Side-chain chemistry at an acidic, aromatic helical surface of a UPF0149 family protein

The target was a UPF0149 family protein from a Gammaproteobacteria bacterium. Its chosen surface, built mainly from helices, poses a mixed chemical problem. Greasy and aromatic residues (Phe84, Phe157, Ile159, Tyr162, Met165, Leu169, Phe176) lie among many acids (Asp82, Asp128, Glu131, Asp135, Glu158, Glu161, Glu172, Asp179), with a few arginines nearby. A binder must therefore bury nonpolar surface while answering a strong negative charge.

Target sequence: MTDRESMYESVDDALRRLESDIEPAECHGMLCGMLCSPLHFDADLWLRHVTGYPETPVAPDSLPAEALAELARDTLTAMNTDDFSFNLLLPADERPLSLRTAALGGWCRGFLSGFGLTRPDMTQLSRDSREFLADLGRISQVDNREHAAEVAENSFFEIVEYARMGTMLLREETRFAVDAERGNESLH

The starting binder was a 66-residue helical miniprotein. Its first helix placed Phe16, Ala20, Ala23, Trp24, Arg27, Phe28 and Val31 against the target, and its third helix supplied a longer face from Leu47 to Arg65. A flexible, acid-rich loop followed the first helix.

Starting binder sequence: MSSRDDDDIEAELEEFLERALRAWMQRFRRVRGRDDDGDDDLENSRLFRKYLRLARRYFRLRQARR

Backbone model:
Amino acid sequence: MTDRESMYESVDDALRRLESDIEPAECHGMLCGMLCSPLHFDADLWLRHVTGYPETPVAPDSLPAEALAELARDTLTAMNTDDFSFNLLLPADERPLSLRTAALGGWCRGFLSGFGLTRPDMTQLSRDSREFLADLGRISQVDNREHAAEVAENSFFEIVEYARMGTMLLREETRFAVDAERGNESLH
Amino acid sequence: MSSRDDDDIEAELEEFLERALRAWMQRFRRVRGRDDDGDDDLENSRLFRKYLRLARRYFRLRQARR
């Protein structure tokens, strides 16, 4: 069992124990979208959205919550390196293409939701980043198996790599915009 | 005079793009598992061209923040 396959199952187990309605891919997409903000990552907000705001708050030191926290730490570490270790959390490559493609749609849906929660300043994004977000919107509509069956195997992996690079770019752009604003204020 | 020149920056860009290309190609090898000349088809891929454009922009932003 690969490390990614093990992580997918661990996150799935945690989500089931938290009685969440979302799958691991959507959970990870939401995390990645939130991490594209230059603001401090609000892990509590992420957890609440993932669990649907349960009447009994999830204990942050519970086993399921710590599994999600580990995912967040590992994802952030991978995003901070230039070694291309950042990967989308998706079902194993051996699973049916329609299942993997539907999960990719869920990841994109989660990403857009998570990024939106950070209230980004869209006017500071490049055309490439705006196009990337629009592309994720189109891919997110492939969230049922009938539409997912229209995606060829090569297209699936092209989309995954595009999403990985676009996420890295978007995150760097939002951080660059903040640094430029702070540098301008420092010069005054 | 800066501490770096344009030749150094261009060399770093080329190295980064080679890593990005290897990452893209390794995903296909894991799935396809076959030998072919798919490189020509890859160069015509609209999404691959977007990917490289994003990779180049990402490098430029990281360079500018150094």

Structures and binding effects alike were computed, and none was measured. Each mutant was compared with the current lead, the best design up to that point.

1. Arg65Met vs. the current lead: predicted equivalent. Position 65 lies near the end of the binder's third helix. Its arginine formed salt bridges with the target's Glu172 and Asp179 and packed on Phe176, but also sat close to the like-charged Arg175. Methionine gave up the salt bridges and packed on Arg175 and Phe176. Relief from the arginine's repulsion may have offset the lost ion pairs. The starting design remained the lead.

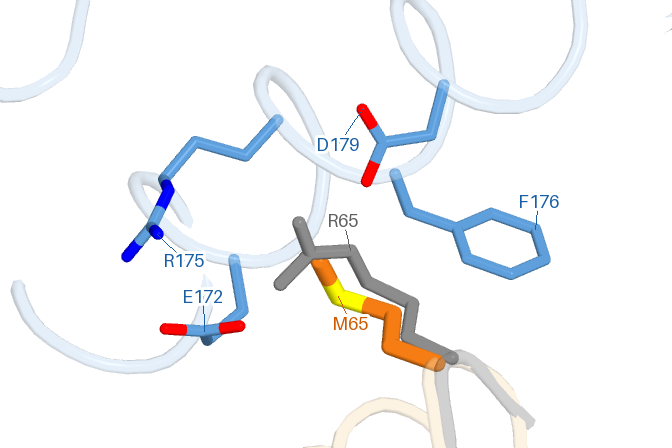
Close-up of Arg65Met, with the old side chain in gray, the new one in orange and target residues Glu172, Arg175, Phe176 and Asp179 in blue. The close-ups each come from a single predicted structure, whose polar contacts are dashed; the discussion ignores those that don't recur across predictions.

2. It was Arg57Lys, in the third helix, whose predicted consequences for binding are reported here: binding held. The arginine had packed on the target's Ser126, Asp128 and Leu169. Lysine kept the contacts with Asp128 and Leu169, lost the one with Ser126, and formed a salt bridge with Asp128. Both side chains are long and positively charged, which probably explains why the exchange was neutral. The current lead was unchanged.

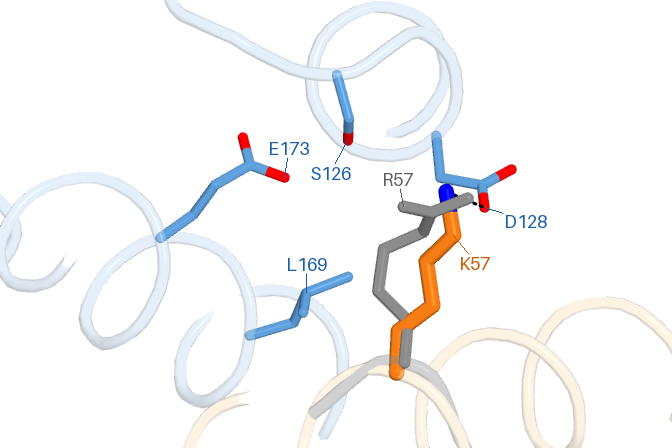
Close-up of Arg57Lys beside target residues Ser126, Asp128, Leu169 and Glu173.

3. Following Ala55Met, the target was predicted to be bound worse than by the current lead. Ala55, midway along the third helix, packed on the target's Met165, and the larger methionine packed on the same residue. Binder residues Leu54 and Tyr58 also gained contact with Met165, and Trp24 with Phe157, while Arg27 lost a hydrogen bond to Asn87. More contact thus did not mean better binding; the added bulk may have been poorly accommodated in a place that suited alanine. The edit was not carried forward.

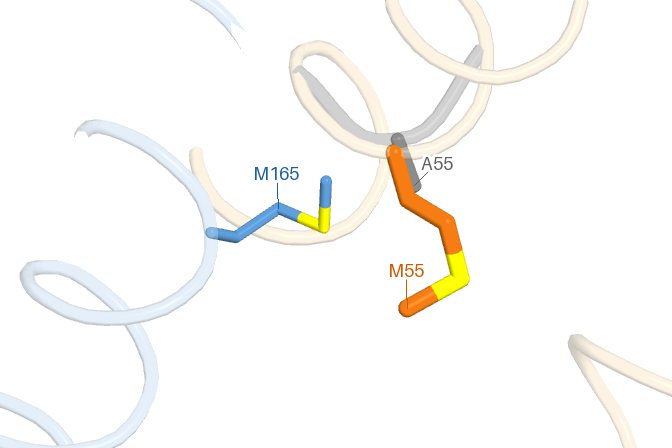
Close-up of Ala55Met beside target residue Met165.

4. Bottom line on Val31Gly/Leu54Phe: improved binding, as predicted. At the end of the first helix, Val31 had packed on the target's Glu153; glycine, with no side chain, only grazed Phe157. In the third helix, Leu54 had packed on Asp128, Tyr162 and Leu169. Phenylalanine kept all three contacts and added Phe132 and Gly166. The broader aromatic surface probably suited this largely nonpolar pocket, although the two edits were never separated and the share of each is unknown. This mutant became the current lead.

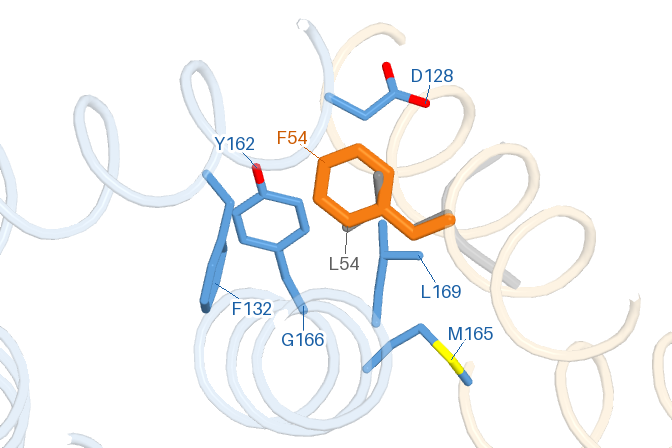
Close-up of Leu54Phe beside target residues Asp128, Phe132, Tyr162, Met165, Gly166 and Leu169.

5. Regarding the target, the Asp37Arg mutant was predicted to be as good a binder as the current lead. Asp37 sat in the loop after the first helix, near the target's Glu150, where two negative charges should repel weakly. Arginine reversed the binder's charge but settled into no lasting contact with the target. Without a stable partner, the new charge probably had little to act on. The current lead stayed in place.

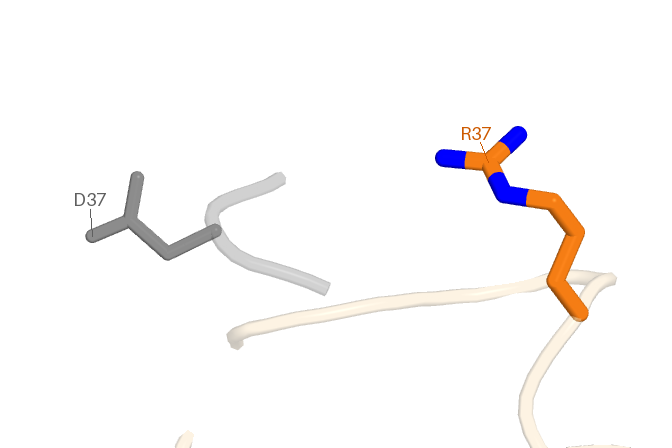
Close-up of Asp37Arg, with the old binder laid onto the new pose and no target residue close enough to be drawn.

6. Gly33Asn vs. the current lead: predicted equivalent. This edit lay in the same loop, close to the end of the first helix. Glycine had made no lasting contact with the target, and neither did asparagine, despite its polar side chain. A position this detached from the interface would be expected to have little direct influence on binding. The current lead was retained.

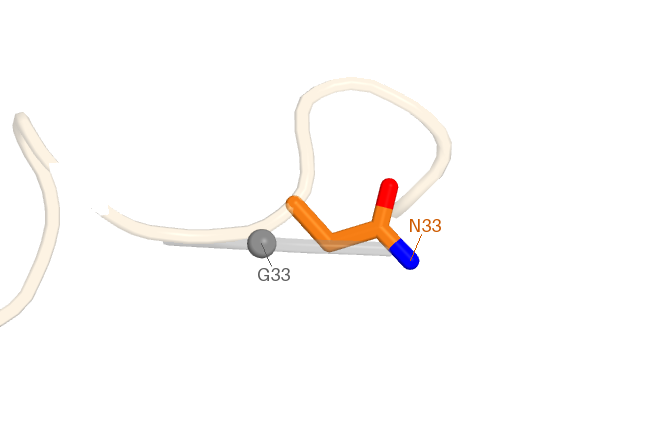
Close-up of Gly33Asn, with the old binder laid onto the new pose and no target residue close enough to be drawn.

7. It was Asp35Asn whose predicted consequences for binding are reported here: binding held. The edit removed a negative charge from the loop while keeping a side chain of similar size. Neither residue made a lasting contact with the target. Although the target surface is acidic, this charge was probably too remote for its removal to matter. The current lead again stood.

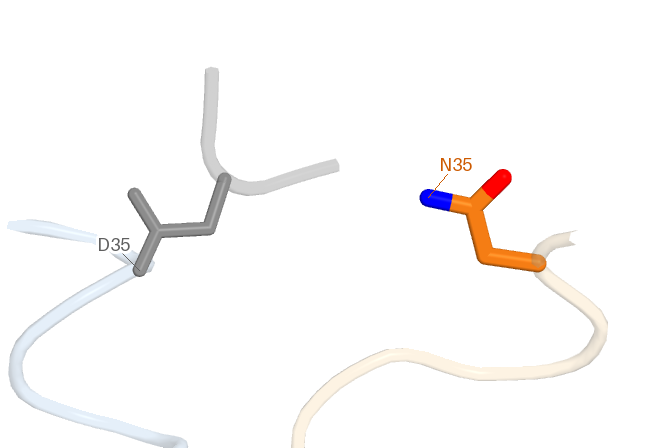
Close-up of Asp35Asn, with the old binder laid onto the new pose and no target residue close enough to be drawn.

8. Following Ala64Arg, the target was predicted to be bound as well as by the current lead. Ala64, near the end of the third helix, packed on the target's Phe176, and arginine packed there too. The new positive charge found no acidic partner, and the binder's Phe28 lost its contact with Glu158. Retention of the Phe176 contact may account for the neutral result. The edit was not adopted.

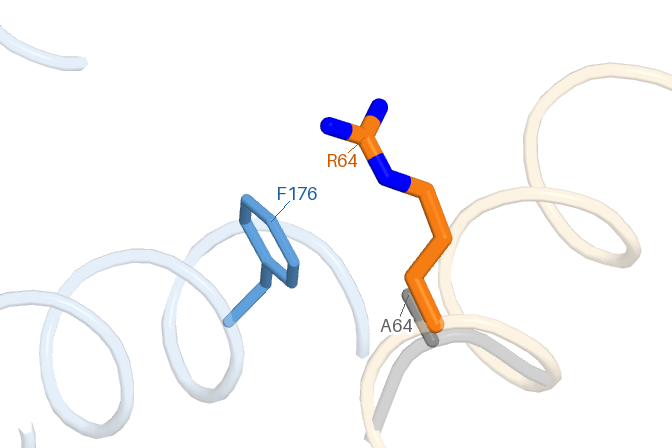
Close-up of Ala64Arg beside target residue Phe176.

9. Bottom line on Asp37Asn: binding unaffected, by prediction. Here the loop aspartate near the target's Glu150 was neutralized rather than reversed. Asparagine made no lasting contact, while the binder's Arg30 came close to the like-charged Arg4 of the target. As with arginine at this position, removing the repulsion from Glu150 brought no predicted gain, so that repulsion was probably minor. The current lead did not change.

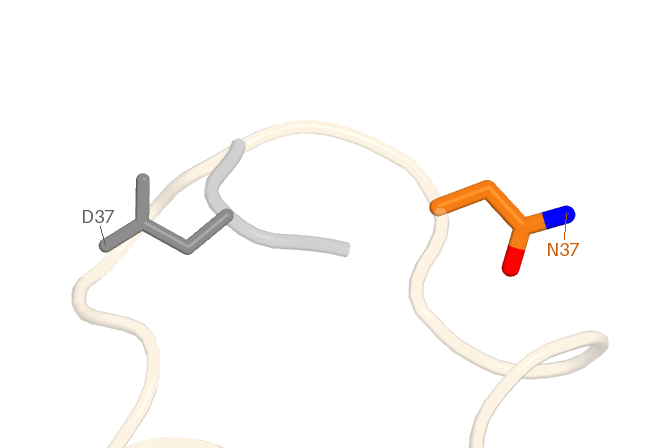
Close-up of Asp37Asn, with the old binder laid onto the new pose and no target residue close enough to be drawn.

10. Regarding the target, the Phe28Val mutant was predicted to be a better binder than the current lead. In the first helix, Phe28 had packed on the target's Glu158. The smaller valine packed on both Phe157 and Glu158, and the binder's Ser45 gained a hydrogen bond to Glu158. A compact nonpolar side chain probably suited the spot better than a bulky aromatic ring. As a single edit, this gain could be assigned to position 28, and the mutant became the current lead.

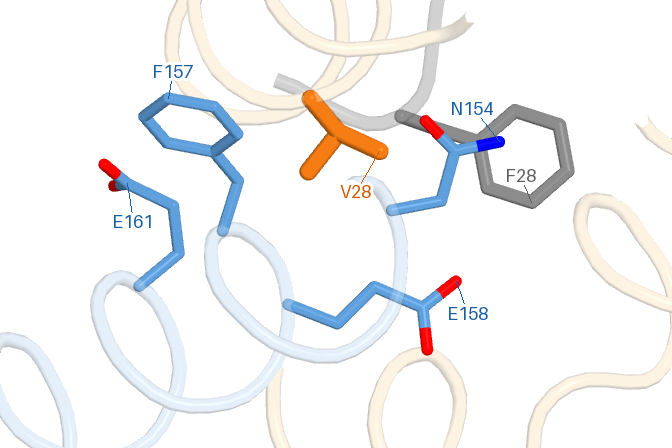
Close-up of Phe28Val beside target residues Asn154, Phe157, Glu158 and Glu161.

11. Asp36Ala/Arg53Glu vs. the current lead: predicted equivalent. Asp36, in the loop, made no lasting contact before or after its change to alanine. Arg53, in the third helix, had formed salt bridges with the target's Asp128 and Glu131; glutamate instead placed a like charge near Asp128. The binder's Phe54 gained contact with Met165, while Arg65 came close to Arg175. On charge alone a loss would be expected, and the contacts do not explain its absence. The pair was not carried forward.

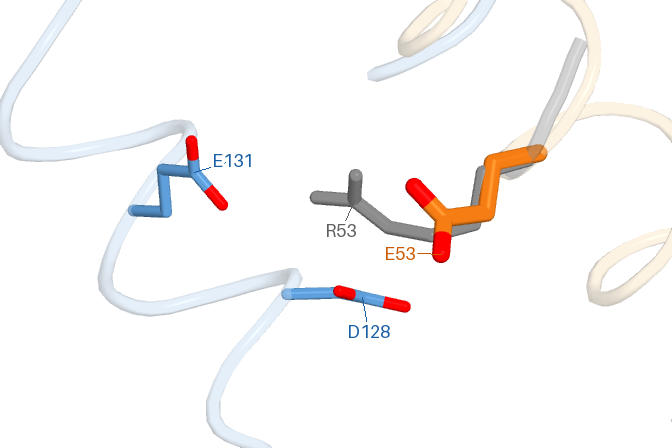
Close-up of Arg53Glu beside target residues Asp128 and Glu131.

12. It was Arg19Ala/Arg27Leu whose predicted consequences for binding are reported here: binding worsened. Both positions lie in the first helix. The Arg19 side chain had hydrogen-bonded to the backbone of the target's Asp82 and packed on Phe84; alanine kept only the packing. Arg27 had packed on Glu161, and leucine packed on both Phe157 and Glu161. Elsewhere, Ala23 lost Phe84 and Val28 lost Phe157, though Tyr51 gained a hydrogen bond to Glu161. Removing two positive charges beside an acidic surface may have contributed, but the edits cannot be judged separately. The current lead was kept.

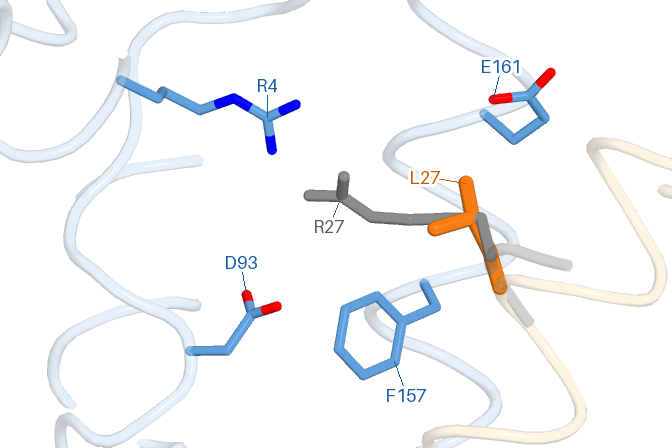
Close-up of Arg27Leu beside target residues Arg4, Asp93, Phe157 and Glu161.

13. Following Asp7Glu/Ala23His, the target was predicted to be bound as well as by the current lead. Asp7, early in the first helix, made no lasting contact, and neither did the equally acidic glutamate. Ala23 packed on the target's Phe84, as did histidine. The hydrogen bond from the binder's Ser45 to Glu158 was lost. The preserved Phe84 contact probably helped binding to hold. The current lead was unchanged.

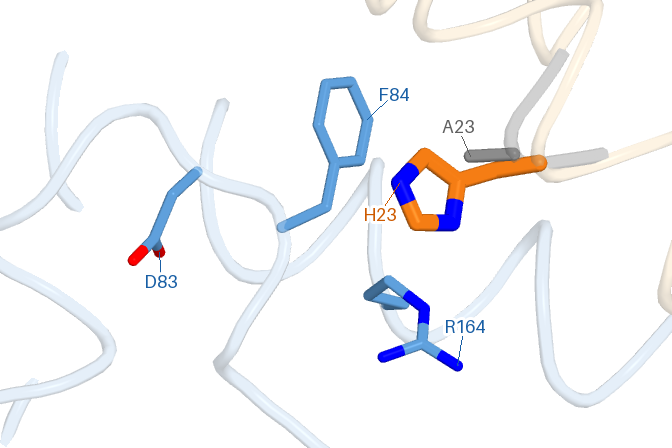
Close-up of Ala23His beside target residues Asp83, Phe84 and Arg164.

14. Bottom line on Ala23His/Tyr51Phe: predicted binding unaffected. This time His23 packed on the target's Phe84 and Arg164 and hydrogen-bonded to Glu161 and Arg164. In the third helix, Phe51 kept tyrosine's packing on Glu161 and Met165. Against these gains, the binder's Arg19 lost its contacts with Asp82 and Phe84, and Ser45 its hydrogen bond to Glu158. Gains and losses may have balanced. The pair was not adopted.

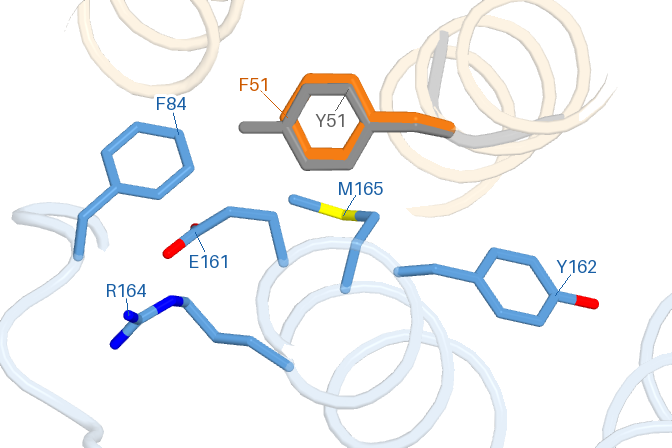
Close-up of Tyr51Phe beside target residues Phe84, Glu161, Tyr162, Arg164 and Met165.

15. Regarding the target, the Trp24Lys/Val28Ser mutant was predicted to be a far worse binder than the current lead. Trp24 had packed on the target's Glu158 and Glu161, and Val28 on Phe157 and Glu158. Neither replacement kept a lasting contact. The binder shifted on the target, and Arg19 and Ala20 lost their contacts with Phe84. Exchanging two nonpolar side chains for polar ones probably removed much of the first helix's hold, though the share of each edit is unknown. The current lead stood.

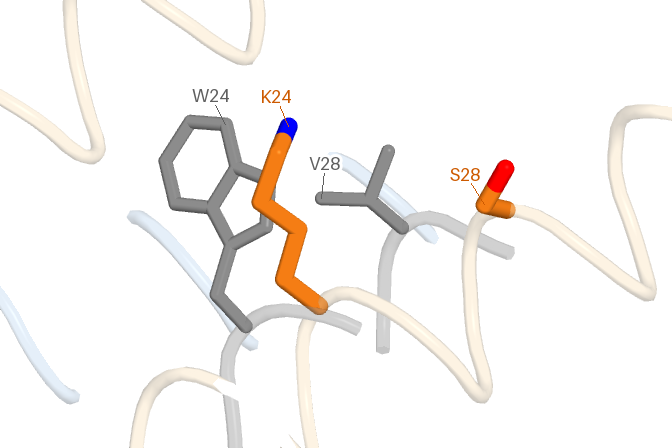
Close-up of Val28Ser and Trp24Lys, with the old binder laid onto the new pose and no target residue close enough to be drawn.

The overall best design was therefore the Phe28Val mutant, which also carried Val31Gly and Leu54Phe. It was predicted to bind better than the starting design.

Final binder sequence: MSSRDDDDIEAELEEFLERALRAWMQRVRRGRGRDDDGDDDLENSRLFRKYLRFARRYFRLRQARR

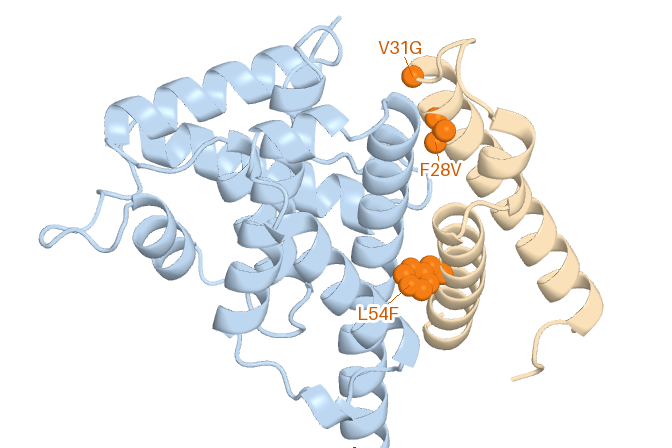
The whole final complex, with the target in pale blue, the binder in pale orange and the side chains that differ from the start as orange spheres.

Taken together, the predictions favor a nonpolar core flanked by positive charge. In the first helix, position 28 favored compact, nonpolar valine over phenylalanine. The combined loss of Trp24 and Val28 to polar residues was the most damaging change, so both are best kept nonpolar. In the third helix, phenylalanine at position 54 is favored, with the reservation that it arrived together with Val31Gly, while position 55 should remain small.

Around this core, Lys50 and Arg62 paired with target acids in the final model but were never varied. Arg19 and Arg27 are worth keeping as a pair, since only their joint loss was tested. Individual charges were not always essential: position 57 accepted lysine, position 65 accepted methionine, and position 53 accepted glutamate alongside a loop edit. Positions 23, 51 and 64 also tolerated the changes tried, as did the loop at 33, 35 and 37. What the predictions advise against is extra bulk at position 55 and polar replacements at the nonpolar center of the first helix.